Fitting a minibinder to an abasic site processing protein

An exposed β-strand poses a double problem for a binding partner. Its backbone offers hydrogen bonds that demand precise alignment, while the side chains around it present an uneven surface, partly oily and partly charged, that must be matched at the same time. The target here, an abasic site processing protein from Alcaligenaceae, presents such a site to a 64-residue minibinder. All structures and outcomes below come from computation, and none rests on a measured affinity.

Target sequence: MCGRIAQKSAPEDYVEILWPNARLIFDDVAGPRYNIPPGTRPLTMHRLVDQAEALARLPWGYKPHGSRFFMVNAKLETIERHGWPWKLMIGVGRILVPADGWYEWRALDSGPKPAKQSYYIHGDAPLLFAGLSAWRRGAELDEAHGFAIVTNDALGGMVDVHDRRPVALPPELAREWVDPATPVARAKEILRAGLPETAFSWYPVRQEVGSSKYQLPDAVDPL

Starting binder: MSREELIEEIMEEFKNNPKKYSNTFLYEDEKGEYVRLTAEVLYKALQKMDKEELKEVLKMFRRV

Structure prediction before any mutation:
């Protein structure tokens, strides 16, 4: 499960990566940045309401019928078979979640309450995670239209940290992913063409990042 | 189905494939904290639900 991300760069840095010709100003920087949990409103990049390139803080986690059960990741395998609930979102709810990196926890033993090592995982530049929002045509964006980050099986050496990973898109595919004109069949293909595990690096970080209340900048510092 | 039968059915769905549900869902507890969905967390949550809420959970578990 991808359930903790970092957005430590300025919004302008993410805009430069995805839409280098846009001149978007985004002043809403409230909330956690270094250790962002589900149930918060991270920064997102999208073309939802009027097809215009936009930034917004959207709720992380889809709540069917307002339940206490949060769906925070969308498994690629479920999306590919057009499974619920992602079949409702793949046509009109495609977004990007910028992230400088994310956190994963590796169990160090096989006990009922194993000790865990926290890792910070990142690329050479900020990443663009594929997301699916419950936003619907005609709705106001600031409603409780939660989103999930798309995930796939981890491969190669990354499986030593965790068996699932977010789907990160290179900028050209990311622009196509959020383009409202992109057909659903093509959107599904894009999710398999994302960055390979060789694009990521990781290192151990302090165990305090396990608490979602830990938001100091040293959350990303190597042990 | 009775309330108790619904709880048992949901717990059986979970126990047959725990990783399916624990990798799909977090649960918002009474303190507003998002916790991993374990058998203990799930059972405790279901005990607080009425019959209609339990029907919705079972439907959701079968659809994912």
């Amino acid at each position: 499960m991808c359930g903790r991300i970092a957005q430590k760069s300025a919004p302008e840095d993410y805009v430069e990566i995805l839409w280098p010709n846009a001149r978007l100003i985004f002043d809403d920087v409230a909330g956690p940045r270094y250790n962002i949990p589900p149930g918060t409103r991270p920064l997102t990049m999208h073309r939802l309401v009027d097809q215009a390139e936009a930034l917004a803080r959207l709720p992380w986690g889809y709540k069917p019928h307002g339940s206490r059960f949060f769906m925070v990741n969308a498994k690629l395998e479920t999306i590919e078979r057009h499974g619920w609930p992602w079949k409702l979102m793949i046509g009109v709810g495609r977004i990007l979640v910028p992230a400088d990196g994310w956190y994963e926890w590796r169990a160090l033993d096989s006990g009922p309450k194993p000790a865990k090592q926290s890792y910070y995982i990142h690329g050479d530049a900020p990443l663009l995670f594929a997301g699916l929002s419950a936003w619907r045509r005609g709705a106001e964006l600031d409603e409780a239209h939660g989103f999930a980050i798309v995930t796939n099986d981890a491969l190669g050496g990354m499986v030593d940290v965790h068996d699932r990973r977010p789907v990160a898109l290179p900028p050209e595919l990311a622009r196509e992913w959020v383009d409202p004109a992109t057909p659903v069949a093509r959107a599904k293909e894009i999710l398999r063409a994302g960055l390979p595990e060789t694009a990521f690096s990781w290192y151990p970080v302090r165990q305090e990042v396990g608490s979602s209340k830990y938001q100091l900048p040293d959350a990303v510092d190597p042990l | 189905m009775s309330r108790e039968e619904l709880i048992e059915e949901i717990m059986e769905e979970f126990k047959n494939n725990p990783k399916k549900y624990s990798n799909t869902f977090l649960y918002e507890d009474e303190k507003g904290e998002y916790v991993r969905l374990t058998a203990e967390v799930l059972y405790k949550a279901l005990q607080k639900m009425d019959k209609e809420e339990l029907k919705e959970v079972l439907k959701m578990f079968r659809r994912v």

In the starting model, the binder's first strand pairs with the target through backbone hydrogen bonds from Leu26 to target Phe70 and from Glu28 to target Arg68. Nonpolar binder side chains gather around target Phe69, and the binder's C-terminal end lies against target Trp84. Each step mutates the parent, meaning the best design so far, and is judged against it.

Step 1 combines E33M and V64D. Binder Glu33, in the second strand, only grazes target Ser212 and Lys213, while the terminal Val64 rests on target Trp84. Predicted binding is weaker, and the pair is dropped. Met33 finds no steady partner, and Asp64 merely skims Trp84 and its neighbours. Trading a nonpolar contact for a carboxylate may be the cost, though the two mutations are not separated.

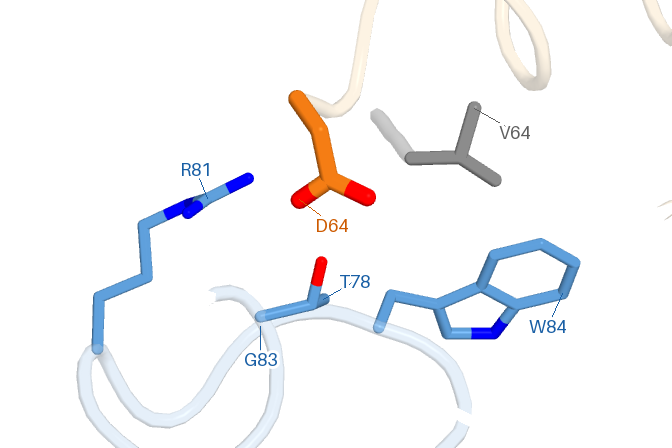
V64D near target Thr78, Arg81, Gly83 and Trp84, with the old binder laid onto the new pose; the old side chain is gray, the new one orange and target residues blue. Only one of the repeated predictions is pictured each time, with dashes for its possible hydrogen bonds; the text follows the consensus of the predictions, so the two can differ.

Step 2 is L37F, at a binder loop leucine that touches target Phe69. The result is a predicted loss, so leucine stays. Phe37 reaches the same target ring, and the contacts alone do not explain the difference.

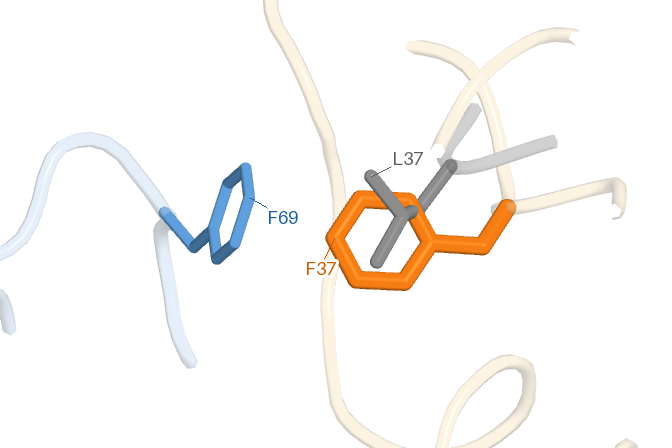
L37F beside target Phe69.

Step 3 introduces N23F, E28W and V64W. In the parent, Asn23 of the second helix brushes target Met1, and Val64 meets target Trp84. Glu28 forms a salt bridge with target Lys63, hydrogen-bonds to Arg68 and lies against Phe70. Computed binding goes down, and none is kept. Phe23 and Trp64 both gain contacts, but Trp28 retains only a glancing touch on Arg68, and binder Asp29 loses its bond to that residue. Fraying this end of the strand pairing probably outweighs the added surface.

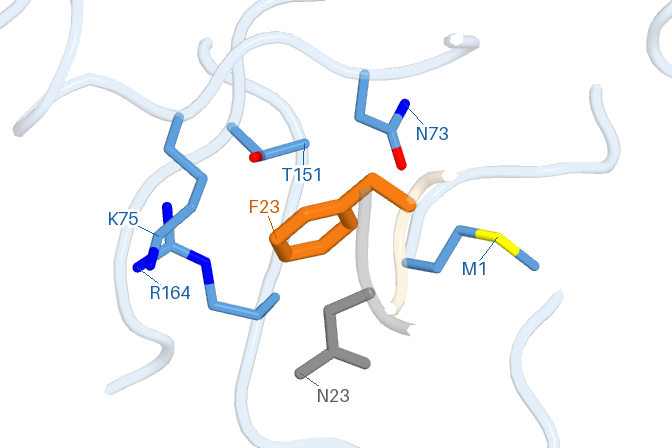
N23F among target Met1, Asn73, Lys75, Thr151 and Arg164.

Step 4, M49A, shortens a binder loop methionine that contacts target Phe69. Predicted binding is stronger, and this design becomes the parent. Ala49 makes no steady target contact, and binder Phe61 also leaves Phe69. The contacts do not account for the gain, although relief of crowding is one possibility.

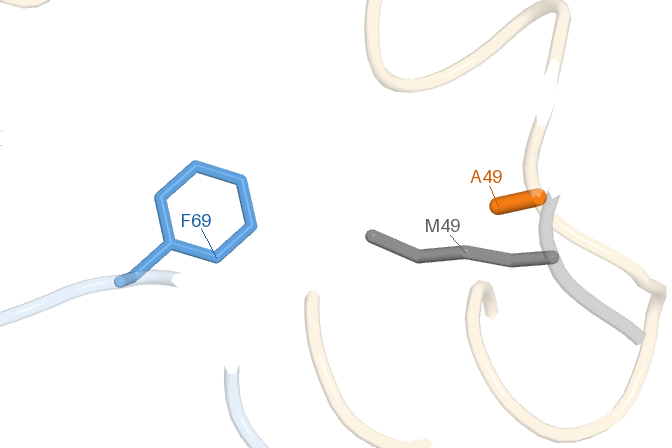
M49A with target Phe69.

Step 5 pairs K19H with Y34L. Binder Lys19, in the second helix, forms a salt bridge with target Asp163, and Tyr34, in the second strand, covers target Pro38, Gly39 and Phe70. The pair is predicted to strengthen binding and is carried forward. His19 only grazes target Lys75, while Leu34 keeps Pro38 and Phe70. Binder Glu28 adds packing and a salt bridge with target Arg68, and Phe61 returns to target Phe69. A compact leucine may let the neighbouring strand settle, but neither mutation can be credited alone.

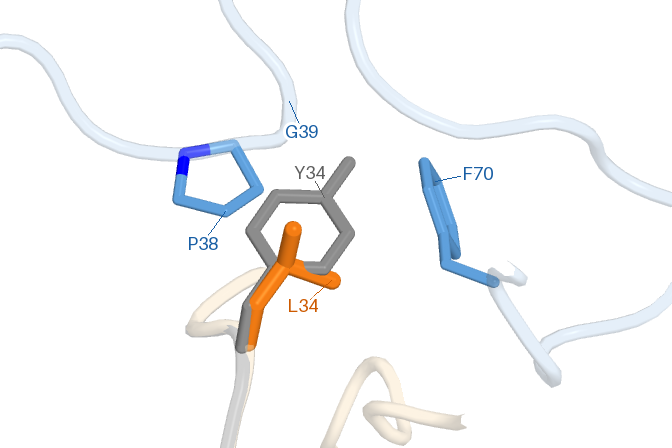
Y34L next to target Pro38, Gly39 and Phe70.

Step 6 makes L26F and L37P. Binder Leu26 sits among target Met1, Pro38 and Val72, and Leu37 leans on target Phe69. A large predicted loss follows, and the parent stands. Phe26 keeps the leucine's partners, but Pro37 lets go of Phe69, and binder Glu28 and Asp29 lose some of their hold on target Arg68. Proline may distort the loop, the larger ring may displace the strand, or both.

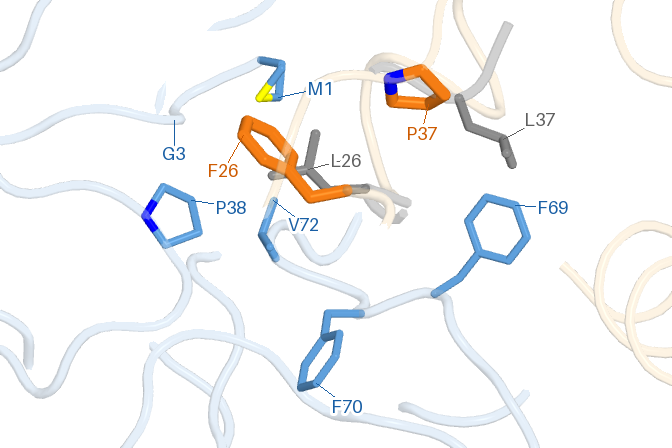
L26F and L37P with target Met1, Gly3, Pro38, Phe69, Phe70 and Val72.

Step 7 joins F25M and E56V. Binder Phe25, in the first strand, contacts target Phe69 and Met71, whereas Glu56, in the fourth helix, has no steady partner. Computed binding is essentially unchanged, and the parent is retained. Met25 keeps both contacts, Val56 reaches target His65, and binder Thr24 gains a backbone bond to target Asn73. Methionine appears able to stand in for the ring, though opposing effects could cancel.

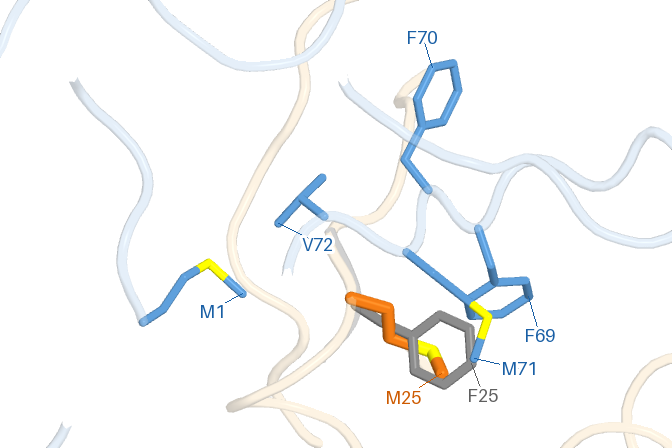
F25M with target Met1, Phe69, Phe70, Met71 and Val72.

In step 8, M60E replaces a methionine of the binder's fourth helix that spans target Phe69 and Trp84. Predicted affinity is lower, so methionine remains. Glu60 touches only Trp84, binder Phe61 slips off Phe69, and the salt bridge from Glu28 to target Arg68 disappears. A carboxylate is costly to strip of water, and these aromatic rings probably offer little in return.

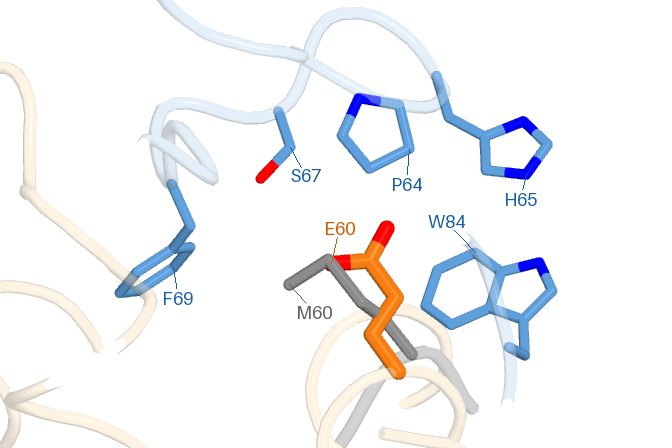
M60E near target Pro64, His65, Ser67, Phe69 and Trp84.

Step 9, L37I, exchanges the binder leucine on target Phe69 for its isomer. Predicted binding holds level, and the parent stays. Ile37 preserves the contact, suggesting that an aliphatic group of this size serves with either branching pattern.

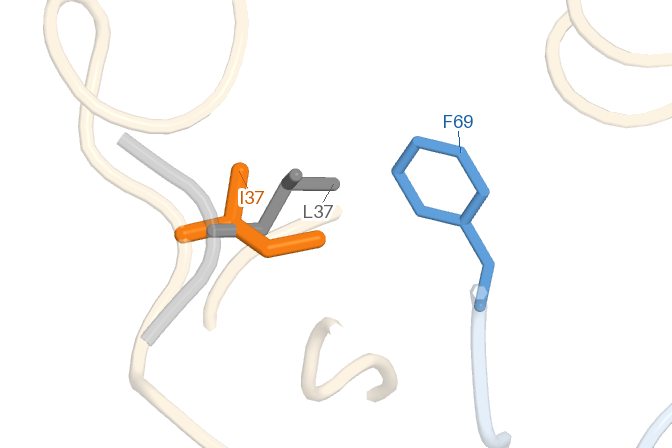
L37I beside target Phe69.

Step 10 is L26V, at the binder leucine that meets target Met1, Pro38 and Val72. There is little predicted change, and leucine is retained. Val26 trades Pro38 for a contact with target Phe70 and keeps its backbone bond to that residue. A smaller aliphatic side chain seems adequate here.

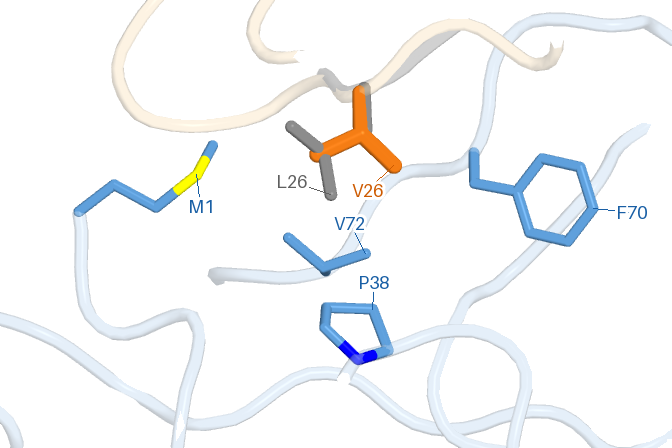
L26V among target Met1, Pro38, Phe70 and Val72.

Step 11 brings together F25L, L26F and L34K. In the parent, Phe25 lies on target Phe69 and Met71, Leu26 on Met1, Pro38 and Val72, and Leu34 on Pro38 and Phe70. Computed binding goes down sharply, and the set is discarded. Leu25 loses Phe69, Lys34 exchanges Pro38 for target Gly39, and binder Glu28 no longer nestles against target Arg68 or Phe70. Phe26 keeps its partners and adds Phe70. Bulk at position 26 and charge at position 34 are plausible causes, but neither is isolated.

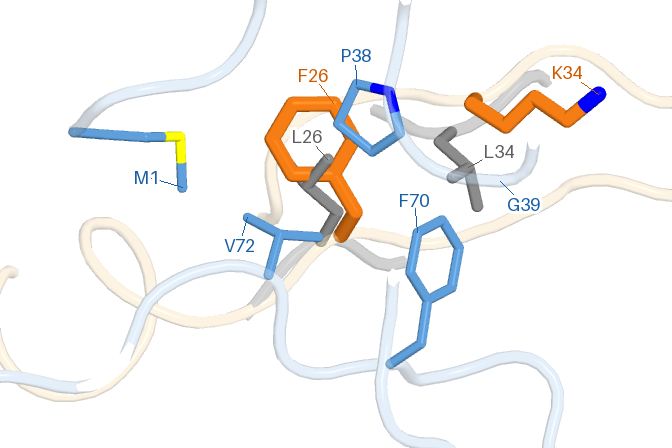
L26F and L34K with target Met1, Pro38, Gly39, Phe70 and Val72.

Step 12 couples R36M with M60E. Binder Arg36, in a loop, sits near the similarly charged target Lys116, and Met60 touches target Phe69 and Trp84. Predicted binding is much weaker, leaving the parent in place. Met36 has no steady contact, while Glu60 keeps Trp84, loses Phe69 and hydrogen-bonds to target Ser67. Target Arg68 now pairs with binder Glu53 and gives up its salt bridge and backbone pairing with Glu28. Any relief of charge repulsion is apparently too small to offset these disturbances.

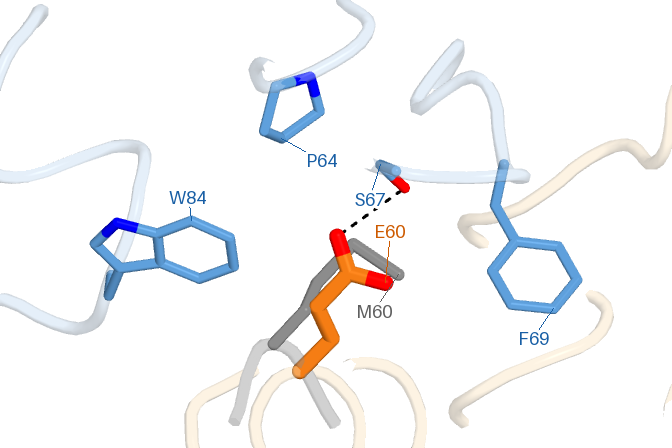
M60E near target Pro64, Ser67, Phe69 and Trp84.

Step 13, N23S, alters a binder asparagine in light contact with target Met1, Asn73, Lys75 and Arg164. Predicted affinity is about the same, and the mutation is not adopted. Ser23 still brushes all but Arg164, so either small polar residue probably contributes little.

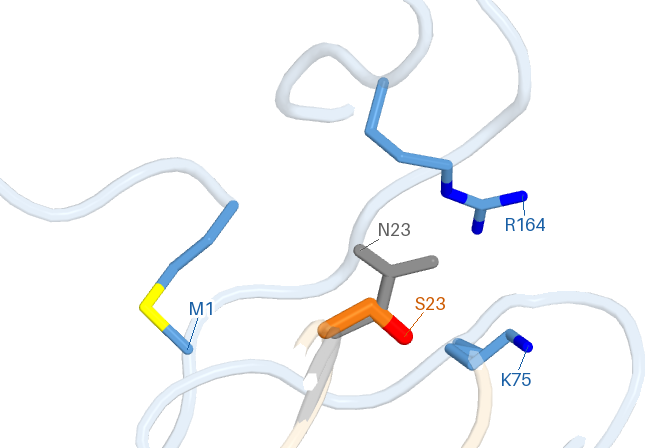
N23S with target Met1, Lys75 and Arg164.

Step 14 makes E56V and K59F in the binder's fourth helix, where neither original residue steadily touches the target. Computed binding scarcely moves, and the parent is kept. Val56 meets target His65 and Phe59 meets Trp84, while binder Phe61 loses target Phe69. Extra contacts at the rim may be worth little, or may just balance the one lost.

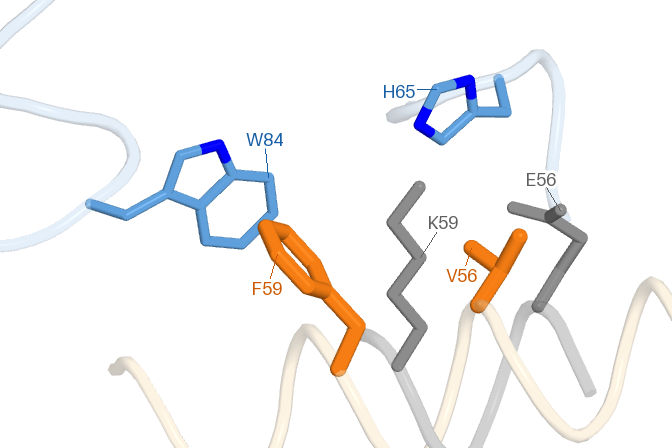
K59F and E56V near target His65 and Trp84.

Step 15 combines N23S, T24M and F25M. Binder Asn23 skims the surface around target Asn73, Thr24 touches target Met71 and bonds to the backbone of Val72, and Phe25 rests on target Phe69 and Met71. The outcome is a predicted gain, and all three enter the parent. Ser23 remains peripheral, Met25 keeps the ring's partners, and Met24 adds a backbone bond to Asn73. Binder His19 and Lys20 now hydrogen-bond to target Asp163 and Lys75 respectively, and Met60 reaches Met71, although Glu28 loses its salt bridge with target Arg68. The second helix seems to seat more closely. T24M is the only mutation not seen before, but it may depend on its companions.

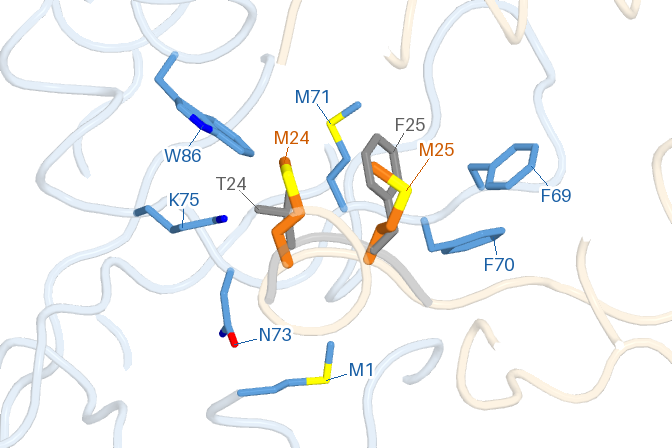
T24M and F25M with target Met1, Phe69, Phe70, Met71, Asn73, Lys75 and Trp86.

Step 16, L37A, trims the binder leucine on target Phe69 to a methyl group. It is predicted to weaken binding and is set aside. Ala37 hardly reaches the ring. Taken with the phenylalanine and isoleucine variants, this suggests a space suited to a medium-sized aliphatic group.

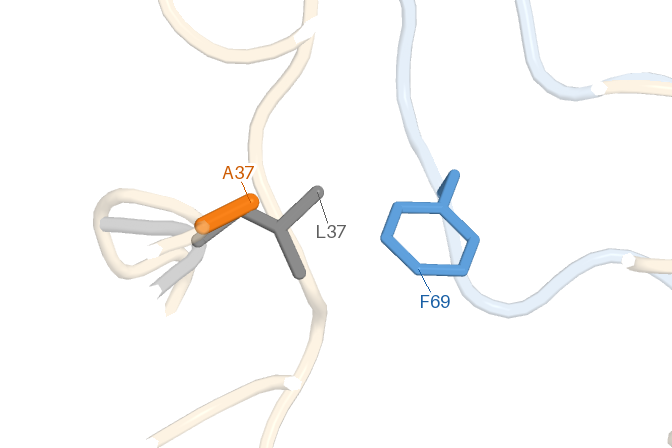
L37A beside target Phe69.

Step 17 makes L26R and L34Y. Binder Leu26 contacts target Met1, Pro38 and Val72, and Leu34 contacts Pro38 and Phe70. Predicted affinity is far lower, and both mutations are rejected. Neither new residue holds Pro38, though Tyr34 picks up target Gly39, and binder Met25 and Phe61 lose target Phe69. A charged arginine in a nonpolar hollow is a likely burden, and the restored tyrosine may add to it.

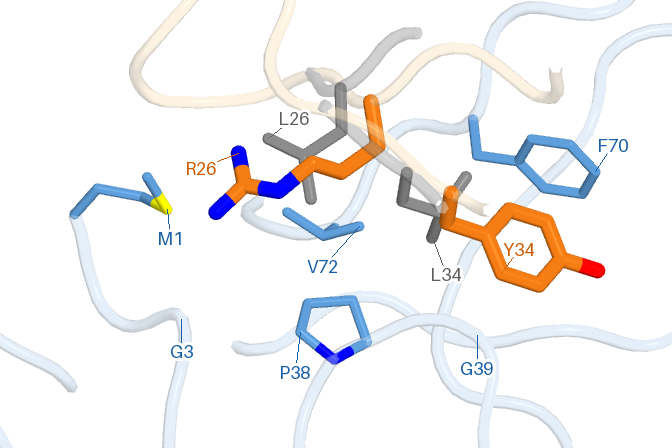
L26R and L34Y with target Met1, Gly3, Pro38, Gly39, Phe70 and Val72.

The best design is the one from step 15. It carries K19H, N23S, T24M, F25M, Y34L and M49A, and its predicted binding is far stronger than that of the start, with a confidently modelled interface.

Final binder: MSREELIEEIMEEFKNNPHKYSSMMLYEDEKGELVRLTAEVLYKALQKADKEELKEVLKMFRRV

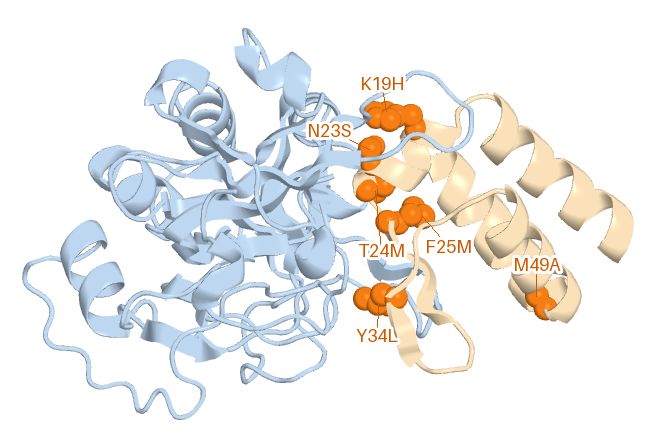
The whole final complex, with the target pale blue, the binder pale orange and the side chains that differ from the start as orange spheres.

The predictions favor a binder that follows the target backbone from Arg68 to Asn73, hydrogen-bonding through binder positions 24, 26, 28 and 29. Glutamate at 28 also pairs with target Lys63, whereas its salt bridge to Arg68 appears dispensable. Around target Pro38, Phe70 and Val72, the favored designs place compact aliphatic groups: leucine or valine at binder position 26 and leucine at 34. Around target Phe69, Met71 and Trp84, they use leucine or isoleucine at 37 and flexible methionines at 24, 25 and 60, supported by binder Tyr27, Leu42, Val57, Phe61 and Val64. Position 49 does better as alanine than as methionine.

The predictions disfavor glutamate at binder position 60 and either alanine or phenylalanine at 37. On the less direct evidence of combined mutations, they also argue against phenylalanine or arginine at 26, tryptophan at 28, lysine at 34, proline at 37 and aspartate at 64. Added nonpolar contacts at rim positions 56 and 59 bring no computed benefit, and the designs that fare best keep the backbone pairing intact and flank it with nonpolar side chains of matching size.